The target is small ribosomal subunit protein uS11.

Target sequence: MAKTPTRARKRVKKQVADGMAHIHASFNNTIVTITDRQGNALSWATAGGSGFRGSRKSTPFAAQIAAERAAEAAKEYGLKNVEVFVNGPGPGRESSIRALNAAGFRVTNITDVTPIPHNGCRPPKKRRV

Starting minibinder sequence: GPEAPMDRLADAMARYDANPGDEEGDEAADEEMKEIAEELGEIDNEEARRWYRIIRRLYDRRR

Computed backbone of the complex, before any changes:
């Protein structure tokens, strides 16, 4: 009941028909953030914040639930069309995209922004691996 | 690479979602997300810059 989204309290009832979904699917968690075309966040959810704890937040199902929650909140803005930017090889990658589709958004484009040719994310200092 | 700060971002955002109305937890998450945004802004990576901008806009602070 005390679930007042702190991020959405100032953006009440703005109508946004076209937006973007930014998905980061790491091995530890999945973040789904839905924004307008300028990048202003309308809603967001994470697998860990959707009622999944410990290792369960690292599952495709938890990511699906997170995407559904973010999508439902974004629909209050009238969102219809969504361009998806996804990065990361985590287990929630496909399930979160699929959940956005199933939520009723028209997914107009999916862009994979994972930096595939790199050897991974490590500190640029290269002191140790 | 942006993997470690993104994992920390996910944890901070999860704390927000898990404990609505917890002012102390929200303040801690806000501070951590701002620190993570600064780290992301220093990484020469398109995805890190994308998430940097998203987080900065959440807090709507002009710098």
């Amino acid at each position: 009941m005390a679930k007042t989204p702190t991020r959405a309290r100032k953006r009440v009832k703005k109508q946004v028909a076209d937006g973007m979904a930014h998905i980061h699917a790491s091995f530890n968690n999945t973040i789904v953030t839905i924004t307008d075309r300028q990048g202003n966040a309308l809603s967001w959810a994470t697998a860990g914040g959707s009622g999944f704890r410990g290792s369960r937040k690292s599952t495709p199902f938890a990511a699906q639930i997170a995407a559904e929650r973010a999508a439902e909140a974004a629909k209050e803005y009238g969102l219809k069309n969504v361009e998806v930017f996804v990065n990361g090889p985590g287990p929630g990658r496909e399930s979160s995209i699929r959940a956005l589709n199933a939520a009723g958004f028209r997914v107009t484009n999916i862009t994979d922004v994972t930096p595939i040719p790199h050897n991974g994310c490590r500190p640029p200092k290269k002191r140790r691996v | 690479g942006p993997e470690a700060p993104m994992d920390r971002l996910a944890d901070a955002m999860a704390r927000y979602d898990a404990n609505p109305g917890d002012e102390e937890g929200d303040e801690a998450a806000d501070e951590e997300m701002k620190e993570i945004a600064e780290e992301l802004g220093e990484i020469d990576n398109e995805e890190a810059r994308r998430w940097y901008r998203i987080i900065r806009r959440l807090y709507d602070r002009r710098r």

All structures and binding changes described here are computed predictions, not experimental observations.

Following the binder edits D26V, D30L and R62N, predicted affinity for the target increases over the starting design. Two aspartates in helix 2 become hydrophobic, and an arginine at the end of helix 3 becomes a neutral amide. None of these positions touches the target consistently, before or after, and elsewhere binder D17 loses its contact with target G49. The contacts do not explain the gain, and no single edit can take the credit. All three are carried forward as the running best.

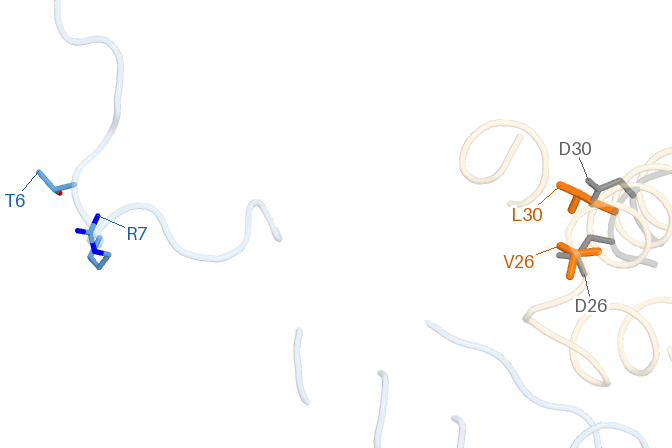
D26V and D30L are shown with target T6 and R7, with old side chains in gray, new ones in orange and target residues in blue. These views use one predicted model apiece and draw its polar contacts as dashes; only those that persist from model to model count as bonds in the text.

With A14P, R50Q and R57Y present, the binder's hold is predicted to loosen greatly. In the running best, binder A14 rests against target G48, binder R50 hydrogen-bonds to target H22 and lies against F85, and binder R57 meets the target loop at G39 and N40, hydrogen-bonding to the latter. The variant cannot be placed reliably on the target. Proline may distort helix 1, and the other replacements lack arginine's flexible reach and charge, but these effects cannot be separated. The edits are dropped.

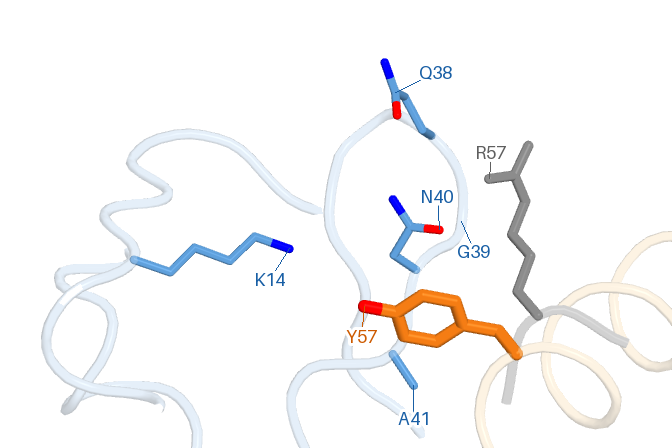
R57Y is shown with target K14, Q38, G39, N40 and A41.

Following D11E, N45P and W51F, modelled binding is reduced. Binder E11 preserves the salt bridge to target K57, while binder P45 gives up a faint contact with target P115 and I116. Binder W51 spans target H22, H24, I31 and T33, whereas the smaller phenylalanine reaches only I31. The binder shifts, its R53 gaining hydrogen bonds to the backbone of target Q38 and G39, while its Y16 leaves target W44 and its E47 leaves target N87. Reduced coverage by the aromatic ring is a plausible cause, though this variant does not isolate it. The running best stands.

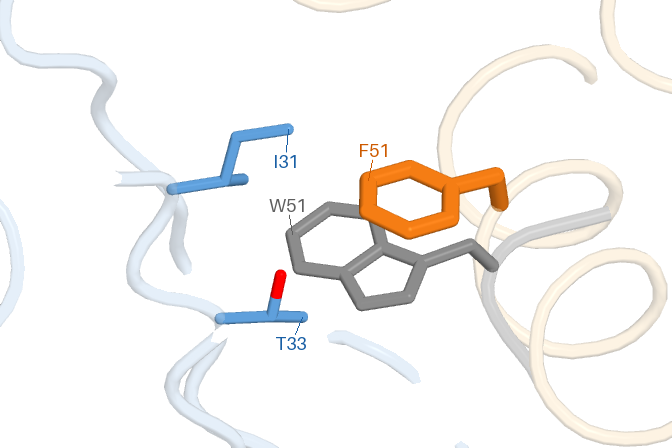
W51F is shown with target I31 and T33, with the old binder laid onto the new pose.

Predicted affinity following D7K, A10E and D11L falls far below that of the running best. All three sit in helix 1, where binder D7 hydrogen-bonds to target S26 and N28, binder A10 fits against target N29 and I31, and binder D11 pairs with target K57. No dependable bound arrangement emerges for the variant. Reversing a charge, pushing a carboxylate toward an isoleucine and removing a salt bridge could each contribute. None of the edits is kept.

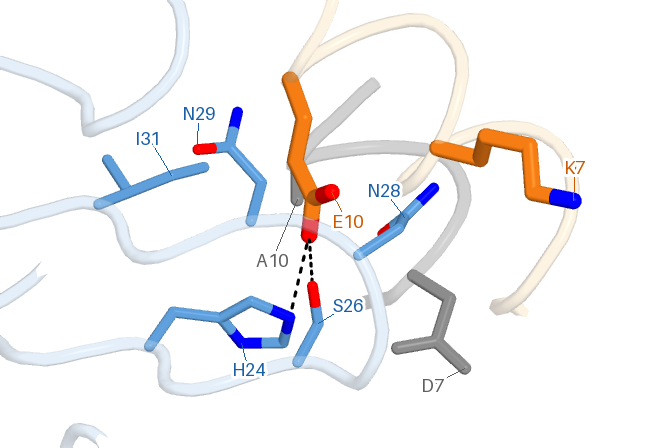
A10E and D7K are shown with target H24, S26, N28, N29 and I31.

When the binder carries A14N, Y16M and R50S, its hold is expected to loosen sharply. Its position on the target becomes uncertain, so any explanation rests on the old contacts. Asparagine may crowd target G48, methionine offers no aromatic ring to target W44, and serine is probably too short to reach target H22 and F85. Binder positions 14 and 50 have again changed together, which leaves their separate importance unknown. The running best is unchanged.

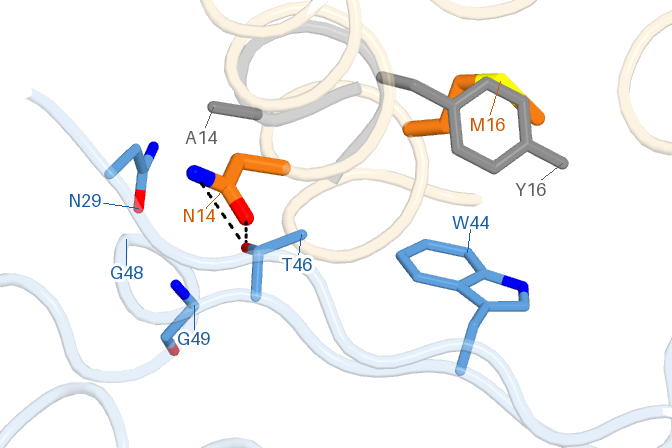
A14N and Y16M are shown with target N29, W44, T46, G48 and G49.

Following D17H, I54V and L58Q, computed binding is greatly reduced. Binder D17 only grazes target W44, A45, T46 and G49 in the running best. In helix 3, binder I54 sits against target H22 and T35, and binder L58 against target A41 and W44. The variant yields no trustworthy complex. Shortening one hydrophobic side chain and making the other polar may weaken this face of the helix, although the histidine could also be responsible. These edits are set aside.

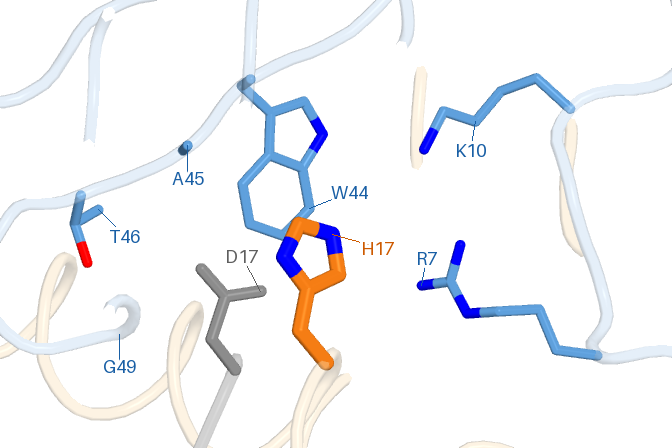
D17H is shown with target W44, A45, T46 and G49, along with R7 and K10.

With the running best as reference, predicted affinity decreases following R53P. Neither arginine nor proline makes a lasting target contact here, and the only new contact is between binder R50 and target V113, so the contacts do not account for the loss. The likely cost lies within the binder: proline lacks the backbone NH that a helix uses for hydrogen bonding, and it now interrupts helix 3 between the interface residues W51 and I54. R53 stays.

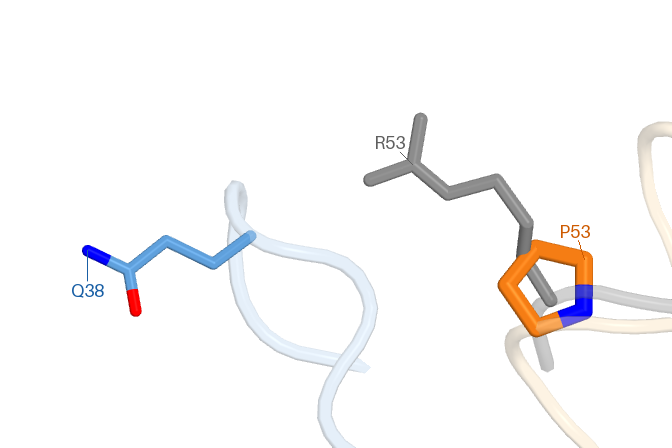
R53P is shown with target Q38.

With D7L alone, the binder's modelled hold loosens greatly. Leucine is roughly the size of aspartate, but its side chain cannot accept the hydrogen bonds from target S26 and N28, and the binder no longer settles into a clear position. This single edit suggests that the polar target loop needs a hydrogen-bonding partner, for which hydrophobic bulk is no substitute. D7 is retained.

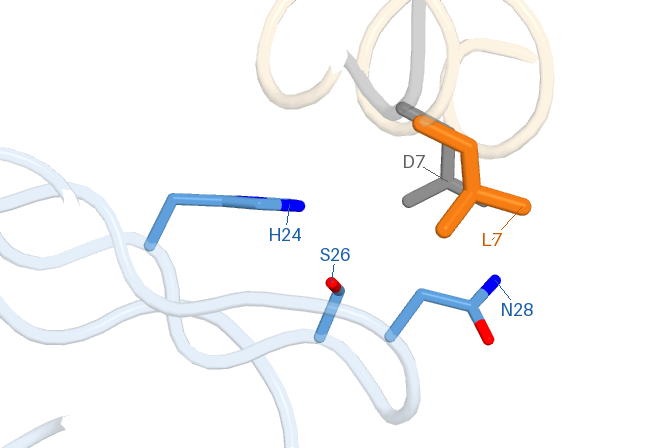
D7L is shown with target H24, S26 and N28.

Following A10L, predicted binding is much reduced. The methyl group of binder A10 tucks against target N29 and I31, and with leucine there is no reliable model of the complex. A larger hydrophobic residue can look attractive beside an isoleucine, but it needs room. Helix 1 probably approaches so closely here that extra bulk pushes it away. Alanine stays.

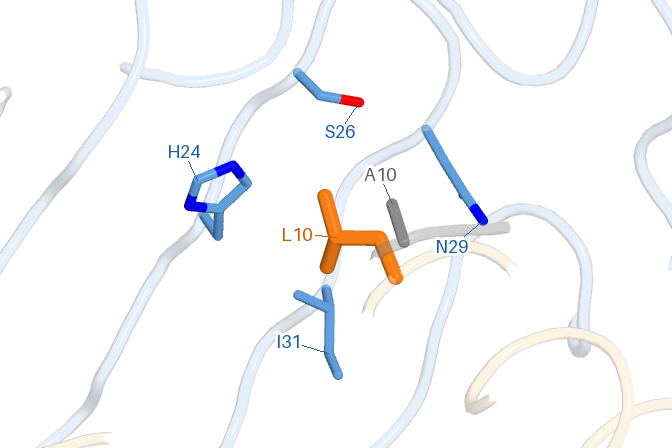
A10L is shown with target H24, S26, N29 and I31.

Computed affinity following N45F drops steeply relative to the running best. Binder N45 lies in a loop and only brushes target P115 and I116, yet the variant cannot be positioned with any certainty. Such light contacts do not explain so large a loss. The ring might crowd the target, or the binder loop might depend on a backbone shape that asparagine adopts readily. The edit is not kept.

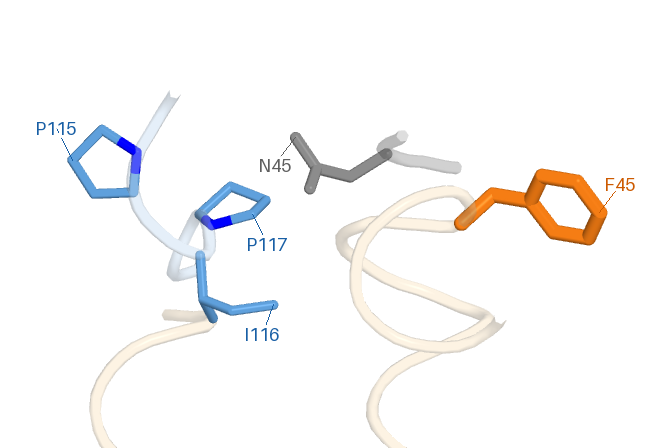
N45F is shown with target P115, I116 and P117, with the variant laid onto the earlier design's pose.

Provided Y16F is present, the binder's hold is predicted to tighten. The edit removes only a hydroxyl group from this helix 1 residue, and the ring lies against target W44 both before and after. Elsewhere, binder N45 gains a hydrogen bond to the backbone of target P115. A less polar ring may suit the tryptophan better, since a hydroxyl is costly to shield from water unless it finds a partner. Y16F joins the running best.

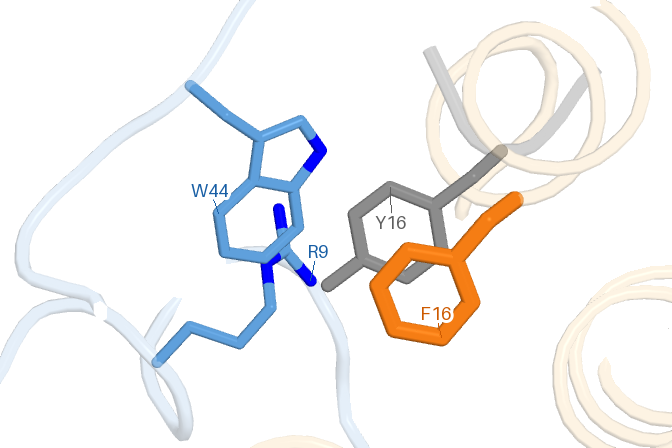
Y16F is shown with target R9 and W44.

Following D17L, modelled binding is essentially unaltered. In the current running best, binder D17 both touches target W44 and hydrogen-bonds to it. Leucine keeps the contact and gives up the bond. Its hydrophobic surface may roughly repay that loss, a trade that seems possible beside a tryptophan but not at the polar loop facing binder D7. With no clear gain, the edit is not carried forward.

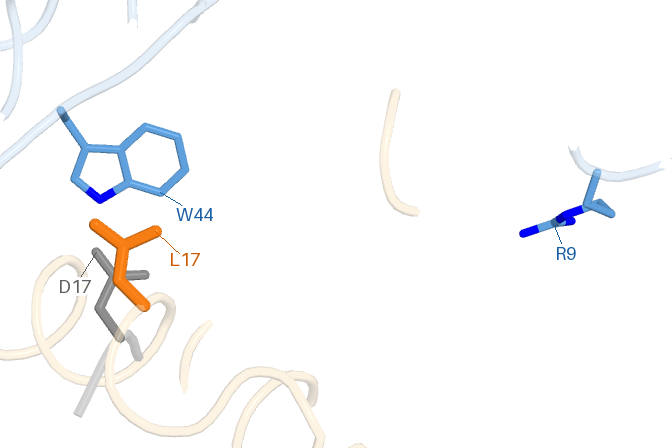
D17L is shown with target R9 and W44.

Predicted affinity following D7E decreases greatly against the running best. Glutamate keeps the charge and adds just one methylene group, yet the hydrogen bonds to target S26 and N28 disappear, leaving a glancing contact with N28. The binder shifts, and its N45 loses both the bond to target P115 and a contact with P117. Taken with D7L, this suggests that the site needs a carboxylate at aspartate's particular reach. D7 again stays.

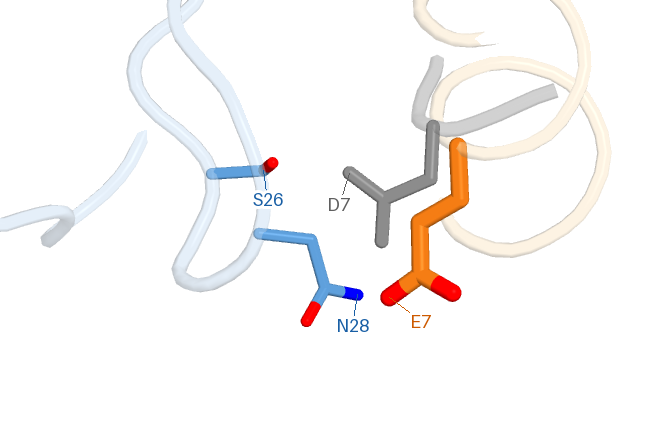
D7E is shown with target S26 and N28.

With M6S in place, the binder's hold is expected to loosen severely. Binder M6, early in helix 1, lies against target H24 and I116 in the running best, while the serine variant has no well-defined place on the target. A long, flexible, nonpolar side chain can fill the space between those residues, which a short polar one probably leaves empty. Methionine is retained.

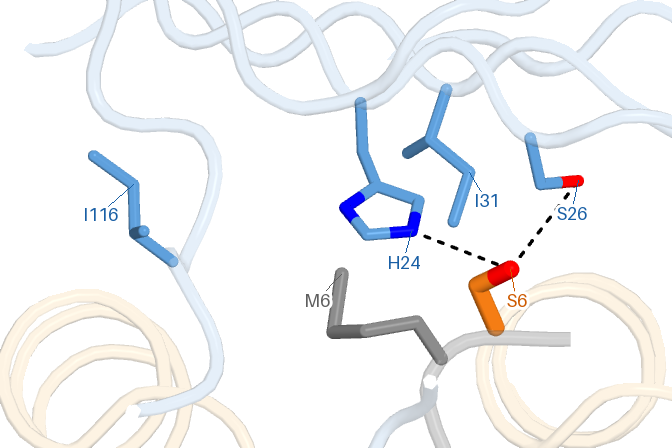
M6S is shown with target H24, S26, I31 and I116.

Following W51H, computed binding is greatly reduced. Where tryptophan covers target H22, H24, I31 and T33, histidine makes only marginal contact with H22. The binder moves, its D17 slipping off target W44 and its N45 parting from target P115 and P117. Histidine is aromatic but smaller and more polar, so these target strands appear to need the broad indole surface. That reading also fits the narrower contact seen with W51F. The running best keeps W51.

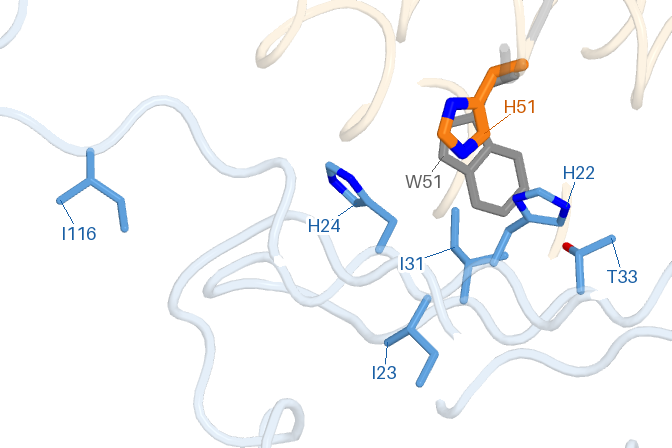
W51H is shown with target H22, I23, H24, I31, T33 and I116.

Compared with the running best, predicted affinity increases following D17Q. Glutamine stays against target W44, and its hydrogen bond goes to that residue's backbone. The binder shifts, bringing its R57 against target Q38, while its N45 loses the hydrogen bond to target P115 and the contact with target P117. A longer, neutral amide may combine the surface contact that leucine offers with a well-placed hydrogen bond, though the shift may contribute too. D17Q is carried forward.

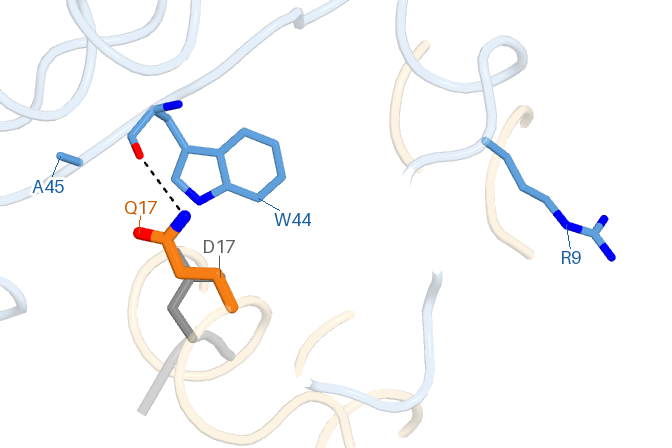
D17Q is shown with target R9, W44 and A45.

The overall best design contains Y16F, D17Q, D26V, D30L and R62N. It is predicted to bind far better than the start, and its interface is modelled with confidence.

Final sequence: GPEAPMDRLADAMARFQANPGDEEGVEAALEEMKEIAEELGEIDNEEARRWYRIIRRLYDRNR

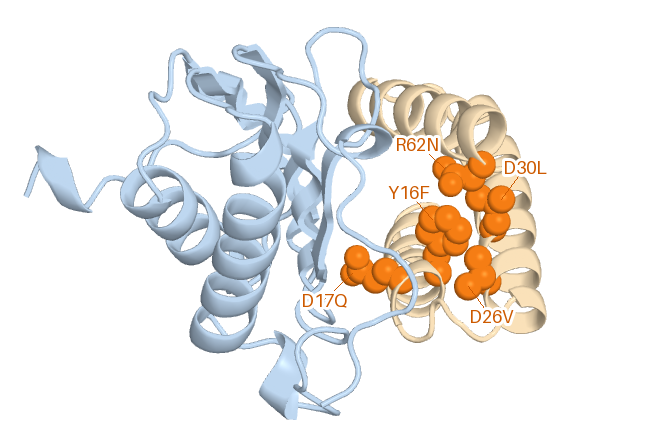
The whole final complex is shown with the target in pale blue, the binder in pale orange and the side chains that differ from the start as orange spheres.

The predictions favor a binder that meets uS11 through helices 1 and 3. On helix 1, they favor a long nonpolar residue at position 6 against target H24, aspartate specifically at 7 for target S26 and N28, and a small residue at 10 beside target I31. Around target W44, where binder M13 also sits, they prefer phenylalanine to tyrosine at 16 and glutamine to aspartate at 17. On helix 3, they favor tryptophan at 51 across target H22, H24, I31 and T33. Binder E47, R50, I54, R57, L58 and R61 complete that face with polar and hydrophobic contacts, although none is tested alone.

The predictions disfavor added bulk at binder position 10, smaller polar residues at 6 and 51, and even a conservative replacement of D7. They also disfavor proline within helix 3 and phenylalanine at loop position 45, so a residue with little target contact is not necessarily free to change.